# A minibinder against ClpS

The target is the ATP-dependent Clp protease adapter protein ClpS from Rhodospirillales.

Target sequence: MSDGDKRKGDGRDDDGGRKGGGETPNTGVVIKARPKTRKPAMYKVLMLNDDYTPMEFVVHVLERFFQKNRDEATQIMLHVHRRGVGVCGVFTYEVAETKVTQVMDLARQNQHPLQCTIEKE

Starting binder sequence: GPKITTEEEAEAFLEAFRDLIRRDIAKARALGLEGDDGLFKDEADAEEDIREMRERYRKYIARRRALQ

Structure prediction before any mutation:
Amino acid sequence: MSDGDKRKGDGRDDDGGRKGGGETPNTGVVIKARPKTRKPAMYKVLMLNDDYTPMEFVVHVLERFFQKNRDEATQIMLHVHRRGVGVCGVFTYEVAETKVTQVMDLARQNQHPLQCTIEKE
Amino acid sequence: GPKITTEEEAEAFLEAFRDLIRRDIAKARALGLEGDDGLFKDEADAEEDIREMRERYRKYIARRRALQ
């Protein structure tokens, strides 16, 4: 009988870049104790109604920055107009902040008071 | 897109709204979602809102022409 149990210790754990200093033999290192990083929090980008921003500008913004087609963008614009606020999209925090910045920068360049904000989903 | 500067452009823009709203109302009725999930109760509600939008564009266009 061969003692083929000696196949352990193969490089199955070593494919991670070969930096040997990373392997700690300590018994209790349990990285999986951090499951809270499993899913990032998501944020809504909210658009607020105002009486001065042209409706076609709002439609354009939704098409350009939120990947809406014309029908979708028009429906969101109408929702904002009728309800005072509408959801443009849902993103991770960093992407949502970037979207708000892009929209408000474009609005100000065009002298529109359009406001957007984010809200945790 | 380019700014709306004529009444013809405004009407074309608003006509696209009307078509979308009619489809949305019909869909909501087929699903039994009257009132709450729809933005508009019926076509009369939608036409009132479109009339207000048209008036805003007429004023905007008139102001632009007066400044030329």
């Amino acid at each position: 009988m061969s003692d083929g149990d000696k196949r352990k210790g193969d490089g199955r754990d070593d494919d991670g870049g070969r930096k040997g200093g990373g392997e700690t033999p300590n018994t209790g290192v349990v990285i999986k104790a951090r499951p809270k990083t499993r899913k990032p929090a998501m944020y809504k980008v909210l658009m607020l109604n105002d009486d001065y921003t042209p409706m076609e500008f709002v439609v354009h913004v939704l098409e350009r920055f939120f990947q809406k087609n014309r029908d979708e963008a028009t429906q969101i614009m109408l929702h904002v107009h009728r309800r005072g606020v509408g959801v443009c999209g849902v993103f991770t925090y960093e992407v949502a902040e970037t979207k708000v910045t892009q929209v408000m920068d474009l609005a100000r360049q065009n002298q529109h008071p359009l406001q957007c904000t984010i809200e945790k989903e | 897109g380019p700014k709306i500067t004529t009444e013809e452009e405004a009407e074309a823009f608003l006509e696209a709204f009307r078509d979308l709203i009619r489809r949305d109302i019909a869909k909501a009725r087929a699903l039994g979602l009257e009132g709450d999930d729809g933005l508009f109760k019926d076509e009369a509600d939608a036409e009132e809102d479109i009339r207000e939008m048209r008036e805003r564009y007429r004023k905007y266009i008139a102001r632009r022409r007066a400044l030329q």

All structures and binding effects described here come from prediction, not from measurement.

## The central loop and its flanking helices

Scoring of the binder mutation Leu39Ile places its predicted binding far below that of the template, meaning the best design so far, here the starting sequence. Leu39, in the binder's central loop, lies against target Leu78 and His79 and makes a backbone hydrogen bond to target Arg82. The mutant has no reliable bound structure. Isoleucine is just as hydrophobic but branches nearer the backbone, which suggests that shape matters here.

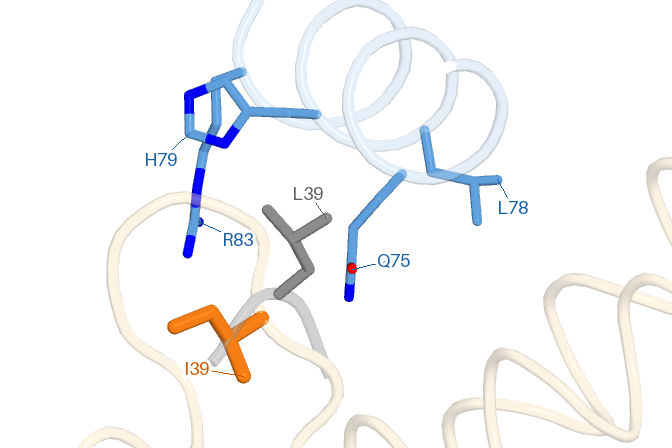
Leu39Ile overlaid on the template's pose near target Gln75, Leu78, His79 and Arg83, with the old side chain gray, the new one orange and target residues blue. Dashes in these pictures mark polar contacts in a single prediction; the text goes by what most predictions agree on, which may be fewer bonds.

With Arg56Asn introduced in binder helix 2, the predicted affinity falls. Arg56 only grazes target Asp51 and His81, yet the mutant cannot be placed with confidence. Such slight contacts do not explain the loss, though asparagine's poor fit to helices may contribute.

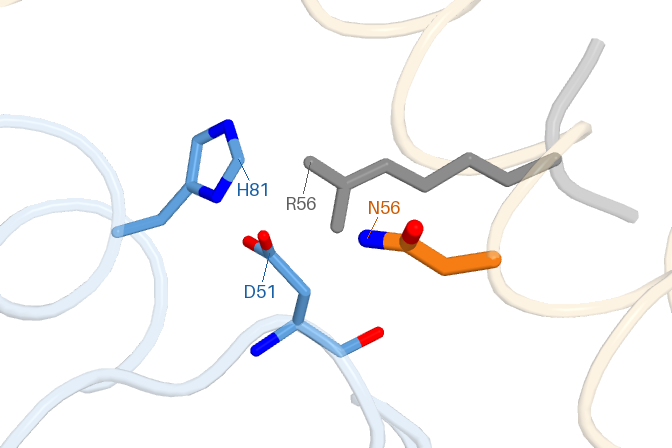
Arg56Asn beside target Asp51 and His81.

The Leu20Ala mutant is predicted to be about as good a binder as the template and is not carried forward. Leu20, in binder helix 1, covers target Asp71, Thr74 and Gln75. Alanine reaches only Thr74, and the hydrogen bond from binder Asp24 to target Gln75 also disappears. These lost contacts appear to contribute little.

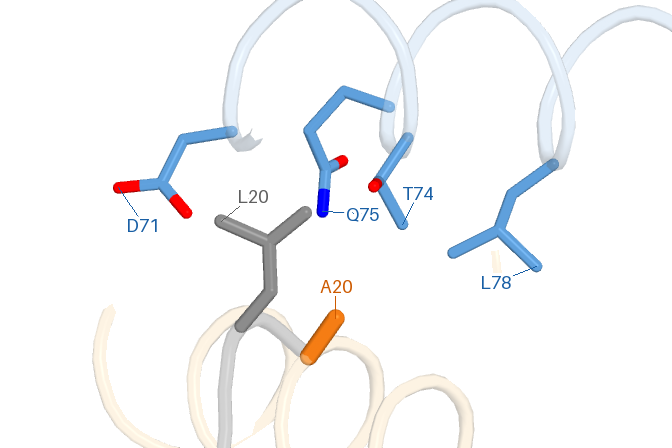
Leu20Ala with target Asp71, Thr74, Gln75 and Leu78.

Binding is modelled for Thr5Ile, which neither helps nor hurts, so the template stays. Thr5, in the binder's N-terminal loop, has no lasting target contact, whereas isoleucine rests on target Glu56, and binder Tyr60 now meets target His112. However, binder Ile4 stops packing against Glu56 and binder Asp24 loses its bond to target Gln75, so gains and losses may cancel.

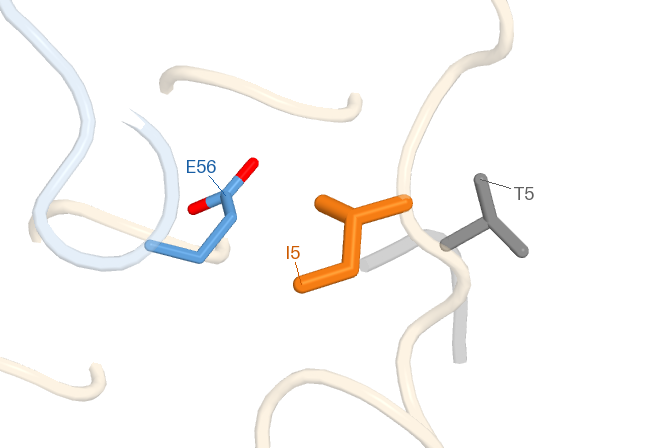
Thr5Ile next to target Glu56.

## Helix 2 and the target's Met55, His81 and Arg82

Following Asp49Arg, the complex shows severely impaired predicted binding. Asp49, in binder helix 2, hydrogen-bonds to target His81 and lies against target Arg82 in a salt bridge. No dependable complex emerges for the mutant. Reversing the charge probably replaces that attraction with repulsion between two arginines.

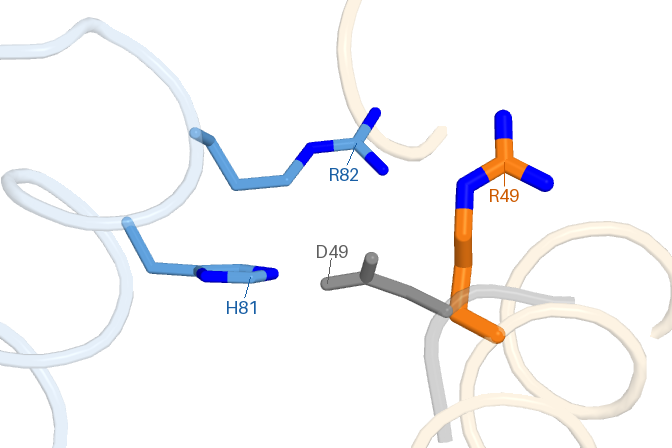
Asp49Arg overlaid on the template's pose, with target His81 and Arg82.

Scoring of Met53Ala puts it below the template in predicted binding. The binder's Met53 extends from helix 2 to touch both target Met55 and His81. The mutant's placement is uncertain, but a single methyl group is probably too small to fill the space that the long, flexible methionine occupies.

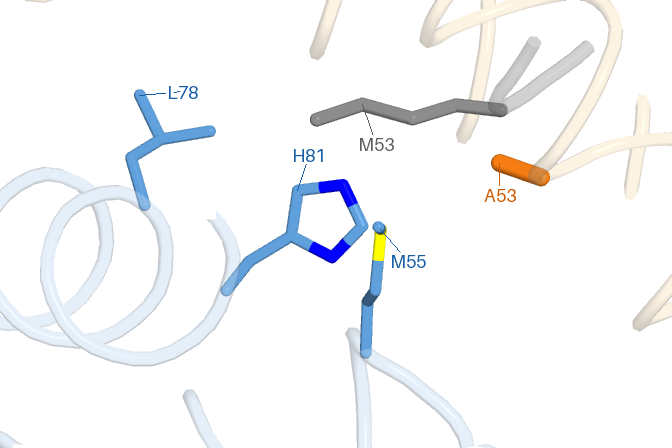
Met53Ala with target Met55, Leu78 and His81.

With Arg23Asn, Arg56Tyr and Tyr57Lys introduced together, the computed affinity drops sharply. In the template, binder Arg23 forms a salt bridge from helix 1 to target Asp71, binder Arg56 makes little contact, and binder Tyr57 sits against target Met55 and Glu56, hydrogen-bonding to the latter. The mutant has no trustworthy pose. Losing the salt bridge or the Tyr57 ring could be responsible, but the three effects cannot be separated.

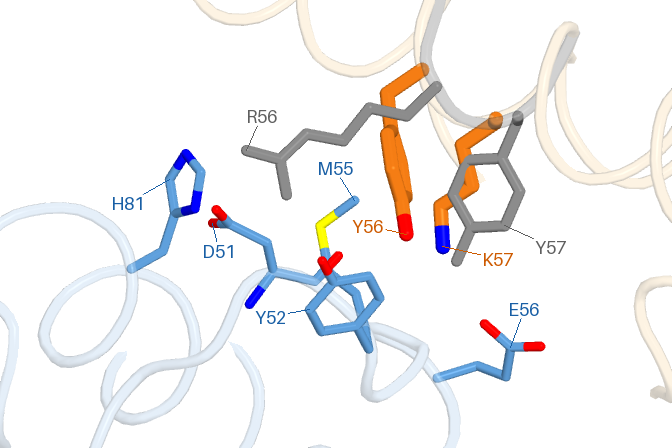
Arg56Tyr and Tyr57Lys overlaid on the template's pose, with target Asp51, Tyr52, Met55, Glu56 and His81.

## Helix 1 and the central loop

The mutant combining Ile21Asn, Gly35Tyr and Leu39Lys is predicted to be a much worse binder than the template. Binder Ile21 and Leu39 both contact target Leu78, while binder Gly35, in the loop, just brushes target Arg83. The model settles on no clear complex. Two polar replacements plausibly strip Leu78 of its nonpolar partners, although tyrosine could also distort the loop.

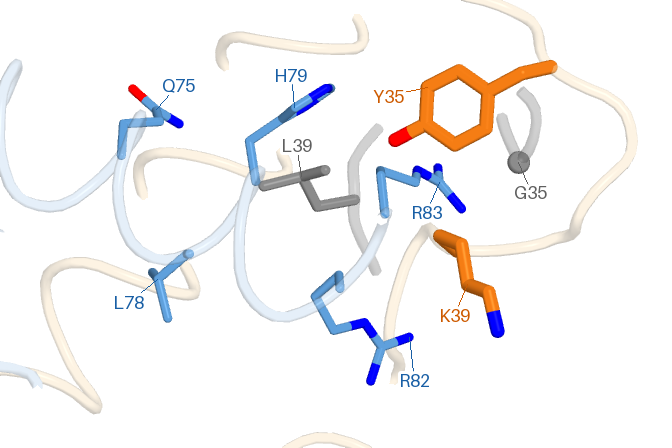
Leu39Lys and Gly35Tyr overlaid on the template's pose, with target Leu78, His79, Arg82 and Arg83.

Binding is computed for Leu39Asp, which weakens it. The mutant's contacts are unresolved, but a carboxylate is a poor substitute for leucine against target Leu78 and His79. The predicted penalty is smaller than for isoleucine, perhaps because aspartate branches at the same carbon as leucine, or because target Arg82 and Arg83 are nearby to offset its charge.

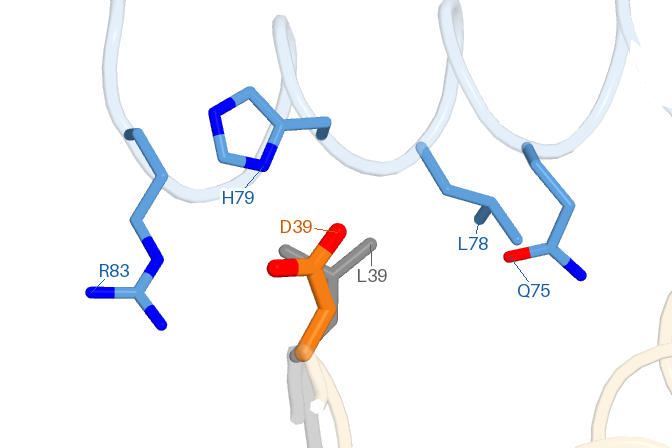
Leu39Asp among target Gln75, Leu78, His79 and Arg83.

Following Phe13Tyr, Leu20Met and Tyr57Phe, modelled binding is greatly impaired. Binder Phe13 lies on target Met55 and Glu56, where an added hydroxyl may be hard to accommodate. Binder Tyr57 loses the hydroxyl that presumably bonds to Glu56, and binder Leu20 changes shape over target Asp71, Thr74 and Gln75. Each mutation looks conservative, yet together they leave no credible pose, and none can be blamed individually.

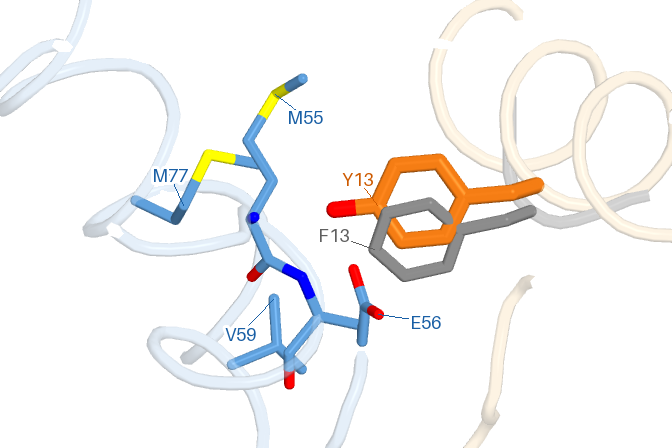
Phe13Tyr overlaid on the template's pose, with target Met55, Glu56, Val59 and Met77.

Scoring of Lys3Leu, Leu39Phe and Asp49Arg together places predicted binding far below the template's. Binder Lys3 hardly reaches target Glu56, while binder Leu39 and Asp49 both hold target Arg82. The mutant's position is undetermined. Asp49Arg causes a large predicted loss by itself, so this result says little about the other two mutations.

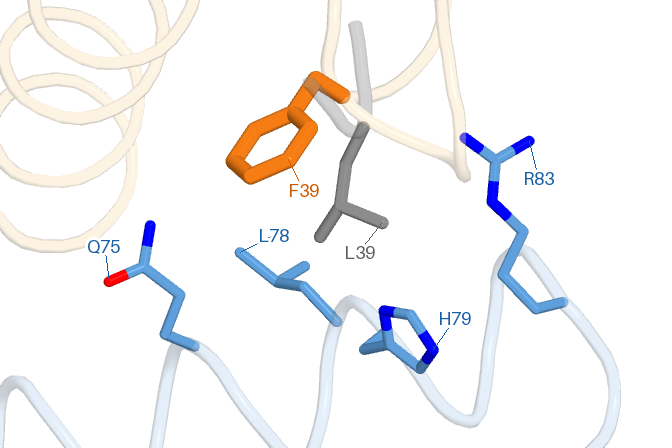
Leu39Phe overlaid on the template's pose, with target Gln75, Leu78, His79 and Arg83.

## The target's Asp51 loop and Leu78 patch

With Arg56Trp introduced, the predicted affinity rises greatly, and this mutant becomes the template. Where arginine only skims the surface, the binder's tryptophan lies along target Asp51, Tyr52, Thr53 and Pro54 and hydrogen-bonds to the Asp51 backbone. The indole's broad face and NH donor probably suit this loop, enough to outweigh the lost contact between binder Met53 and target His81.

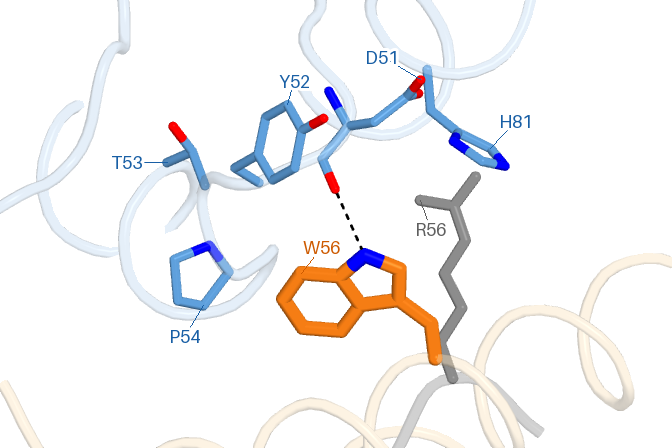
Arg56Trp with target Asp51, Tyr52, Thr53, Pro54 and His81.

The Ile21Leu mutant is expected to bind far worse than the new template. Ile21, in binder helix 1, touches target Leu78, and with leucine no convincing complex is found. The two side chains are isomers, so the loss suggests a close fit that depends on where the side chain branches.

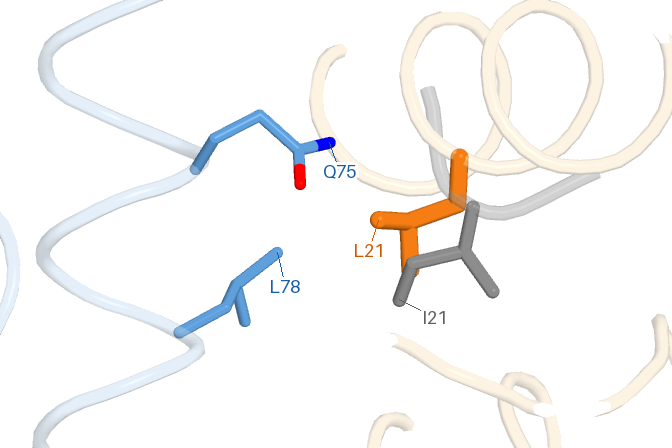
Ile21Leu beside target Gln75 and Leu78.

Binding is modelled for Leu39Tyr, which hurts it badly. In this template, binder Leu39 nestles among target Leu78, His79, Arg82 and Arg83 and keeps its backbone bond to Arg82. The mutant cannot be positioned reliably, and its ring is probably too large. With isoleucine and aspartate also disfavored, the site seems to need leucine's size, shape and nonpolar character together.

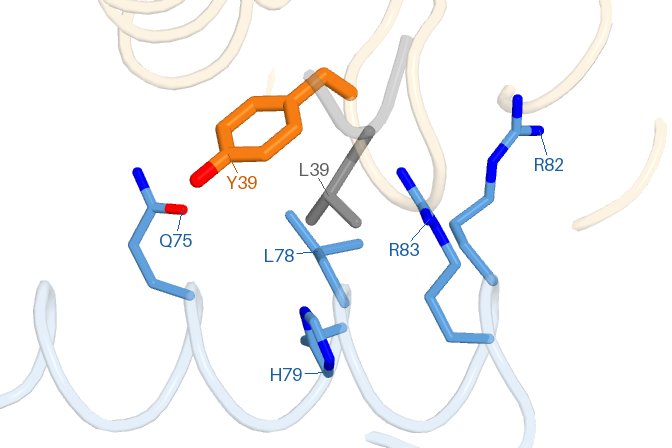
Leu39Tyr overlaid on the template's pose, with target Leu78, His79, Arg82 and Arg83.

Following Pro2Val, Phe17Gly and Met53His, the complex shows much weaker predicted binding. Binder Pro2 scarcely meets target Glu56, but binder Phe17 covers target Thr74, Met77 and Leu78, and binder Met53 rests on target Met55. The mutant has no well-defined pose. Glycine removes a large nonpolar surface and tends to loosen helices, making it a plausible cause, although the other two mutations may share the blame.

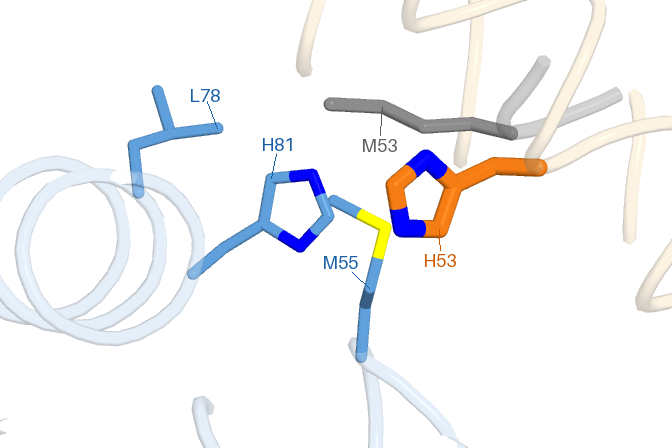
Met53His with target Met55, Leu78 and His81.

## The binder's loops and helix 1

Scoring of Gly38Val places it above the template in predicted binding, and it is carried forward alongside Arg56Trp. This binder loop position makes a backbone hydrogen bond to target Arg83 both before and after, so the contacts do not explain the gain. Valine may limit the loop's flexibility next to binder Leu39.

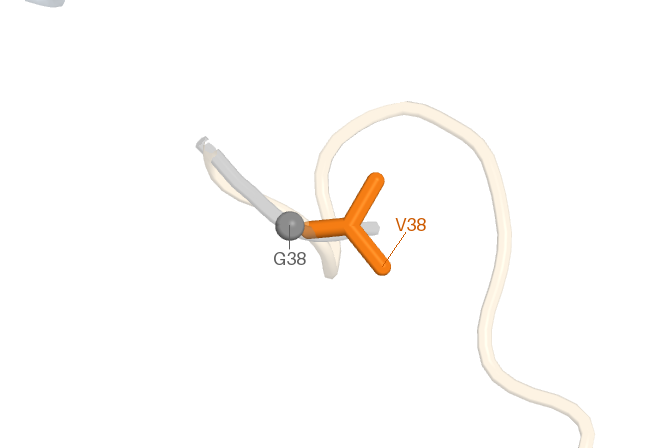
Gly38Val, with no target residue near enough to be drawn.

With Ile21Phe, Arg23Ala and Asp45Thr introduced, the computed affinity falls steeply. The mutations enlarge the binder side chain facing target Leu78 and remove two salt bridges, from binder Arg23 to target Asp71 and from binder Asp45 to target Arg82. No reliable bound arrangement remains. Crowding, lost charge pairing or both could be responsible.

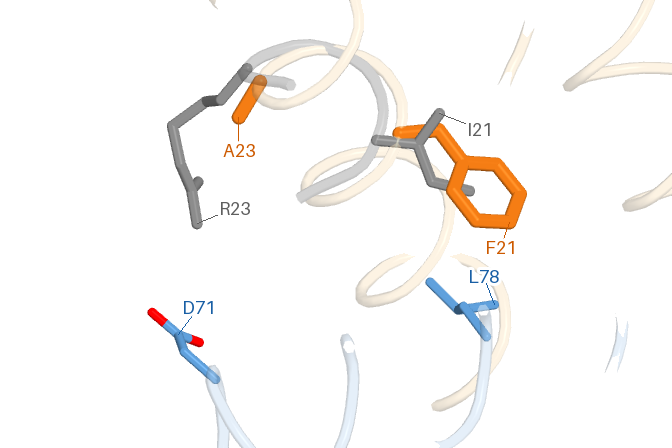
Ile21Phe and Arg23Ala overlaid on the template's pose, with target Asp71 and Leu78.

The Asp24Met mutant is predicted to bind about as well as the template, which stays unchanged. This position in binder helix 1 trades a hydrogen bond to target Gln75 for packing against the same residue. Elsewhere, binder Asp49 gains packing with target Arg82 but loses its bond to target His81, and binder Tyr57 replaces binder Phe17 against target Met55. The exchanges appear to balance.

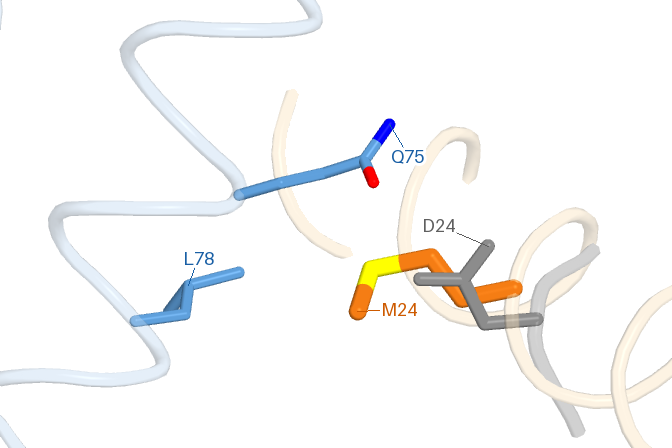
Asp24Met beside target Gln75 and Leu78.

Binding is computed for Pro2Tyr, Asp24Met and Phe40Tyr, which together improve it, and all three enter the template. Whereas proline hardly reaches target Glu56, binder Tyr2 lies against target Glu56, Phe57 and His60, and neighboring binder Lys3 gains a hydrogen bond to target Asn110. Binder Tyr40 touches target Leu78 as well as Arg82, where the template's Phe40 touches only Arg82. Binder Met24 again rests on target Gln75, and binder Asp49 gains packing with Arg82. Since Asp24Met alone makes little difference, the tyrosines are the likelier contributors, but neither is tested separately.

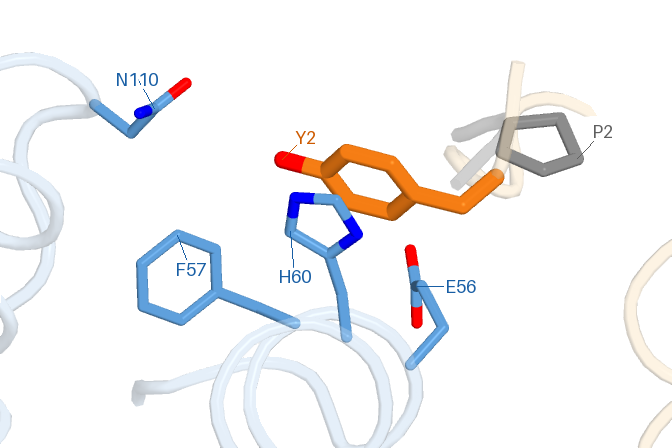
Pro2Tyr with target Glu56, Phe57, His60 and Asn110.

## The whole interface

The best design overall carries Pro2Tyr, Asp24Met, Gly38Val, Phe40Tyr and Arg56Trp, and is predicted to bind far better than the start.

Final binder sequence: GYKITTEEEAEAFLEAFRDLIRRMIAKARALGLEGDDVLYKDEADAEEDIREMREWYRKYIARRRALQ

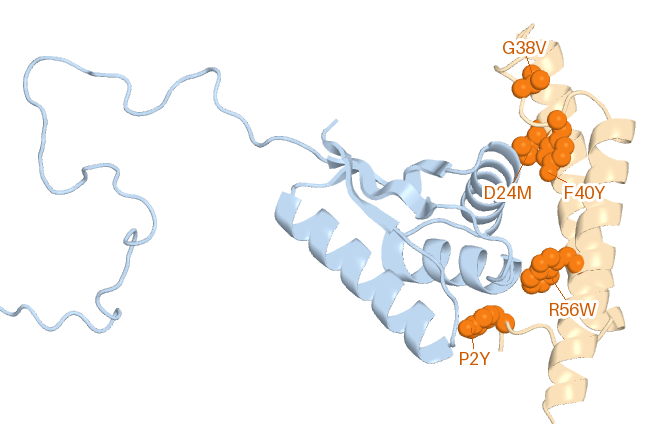
The final complex, with the target pale blue, the binder pale orange and side chains that differ from the start as orange spheres.

The predictions favor a binder that covers the target's nonpolar Met55, Met77 and Leu78 with closely fitting side chains. Binder Leu39 and Ile21 appear especially shape-sensitive, and Met53 is preferred over alanine. Binder Phe13, Phe17 and Tyr57 supply aromatic packing, although they are changed only in combinations. On the polar side, the predictions favor acidic partners for target Arg82, with clearer evidence for binder Asp49 than for Asp45.

Around this core, the largest predicted gain comes from tryptophan at binder position 56, against the target loop from Asp51 to Pro54. Valine is favored at binder position 38, as is the combination of Tyr2, Met24 and Tyr40. Binder positions 20 and 24 are more permissive, accepting alanine and methionine respectively. The changes to avoid are a positive charge at position 49, asparagine at 56, alanine at 53, and swaps at 21 or 39, even between leucine and isoleucine.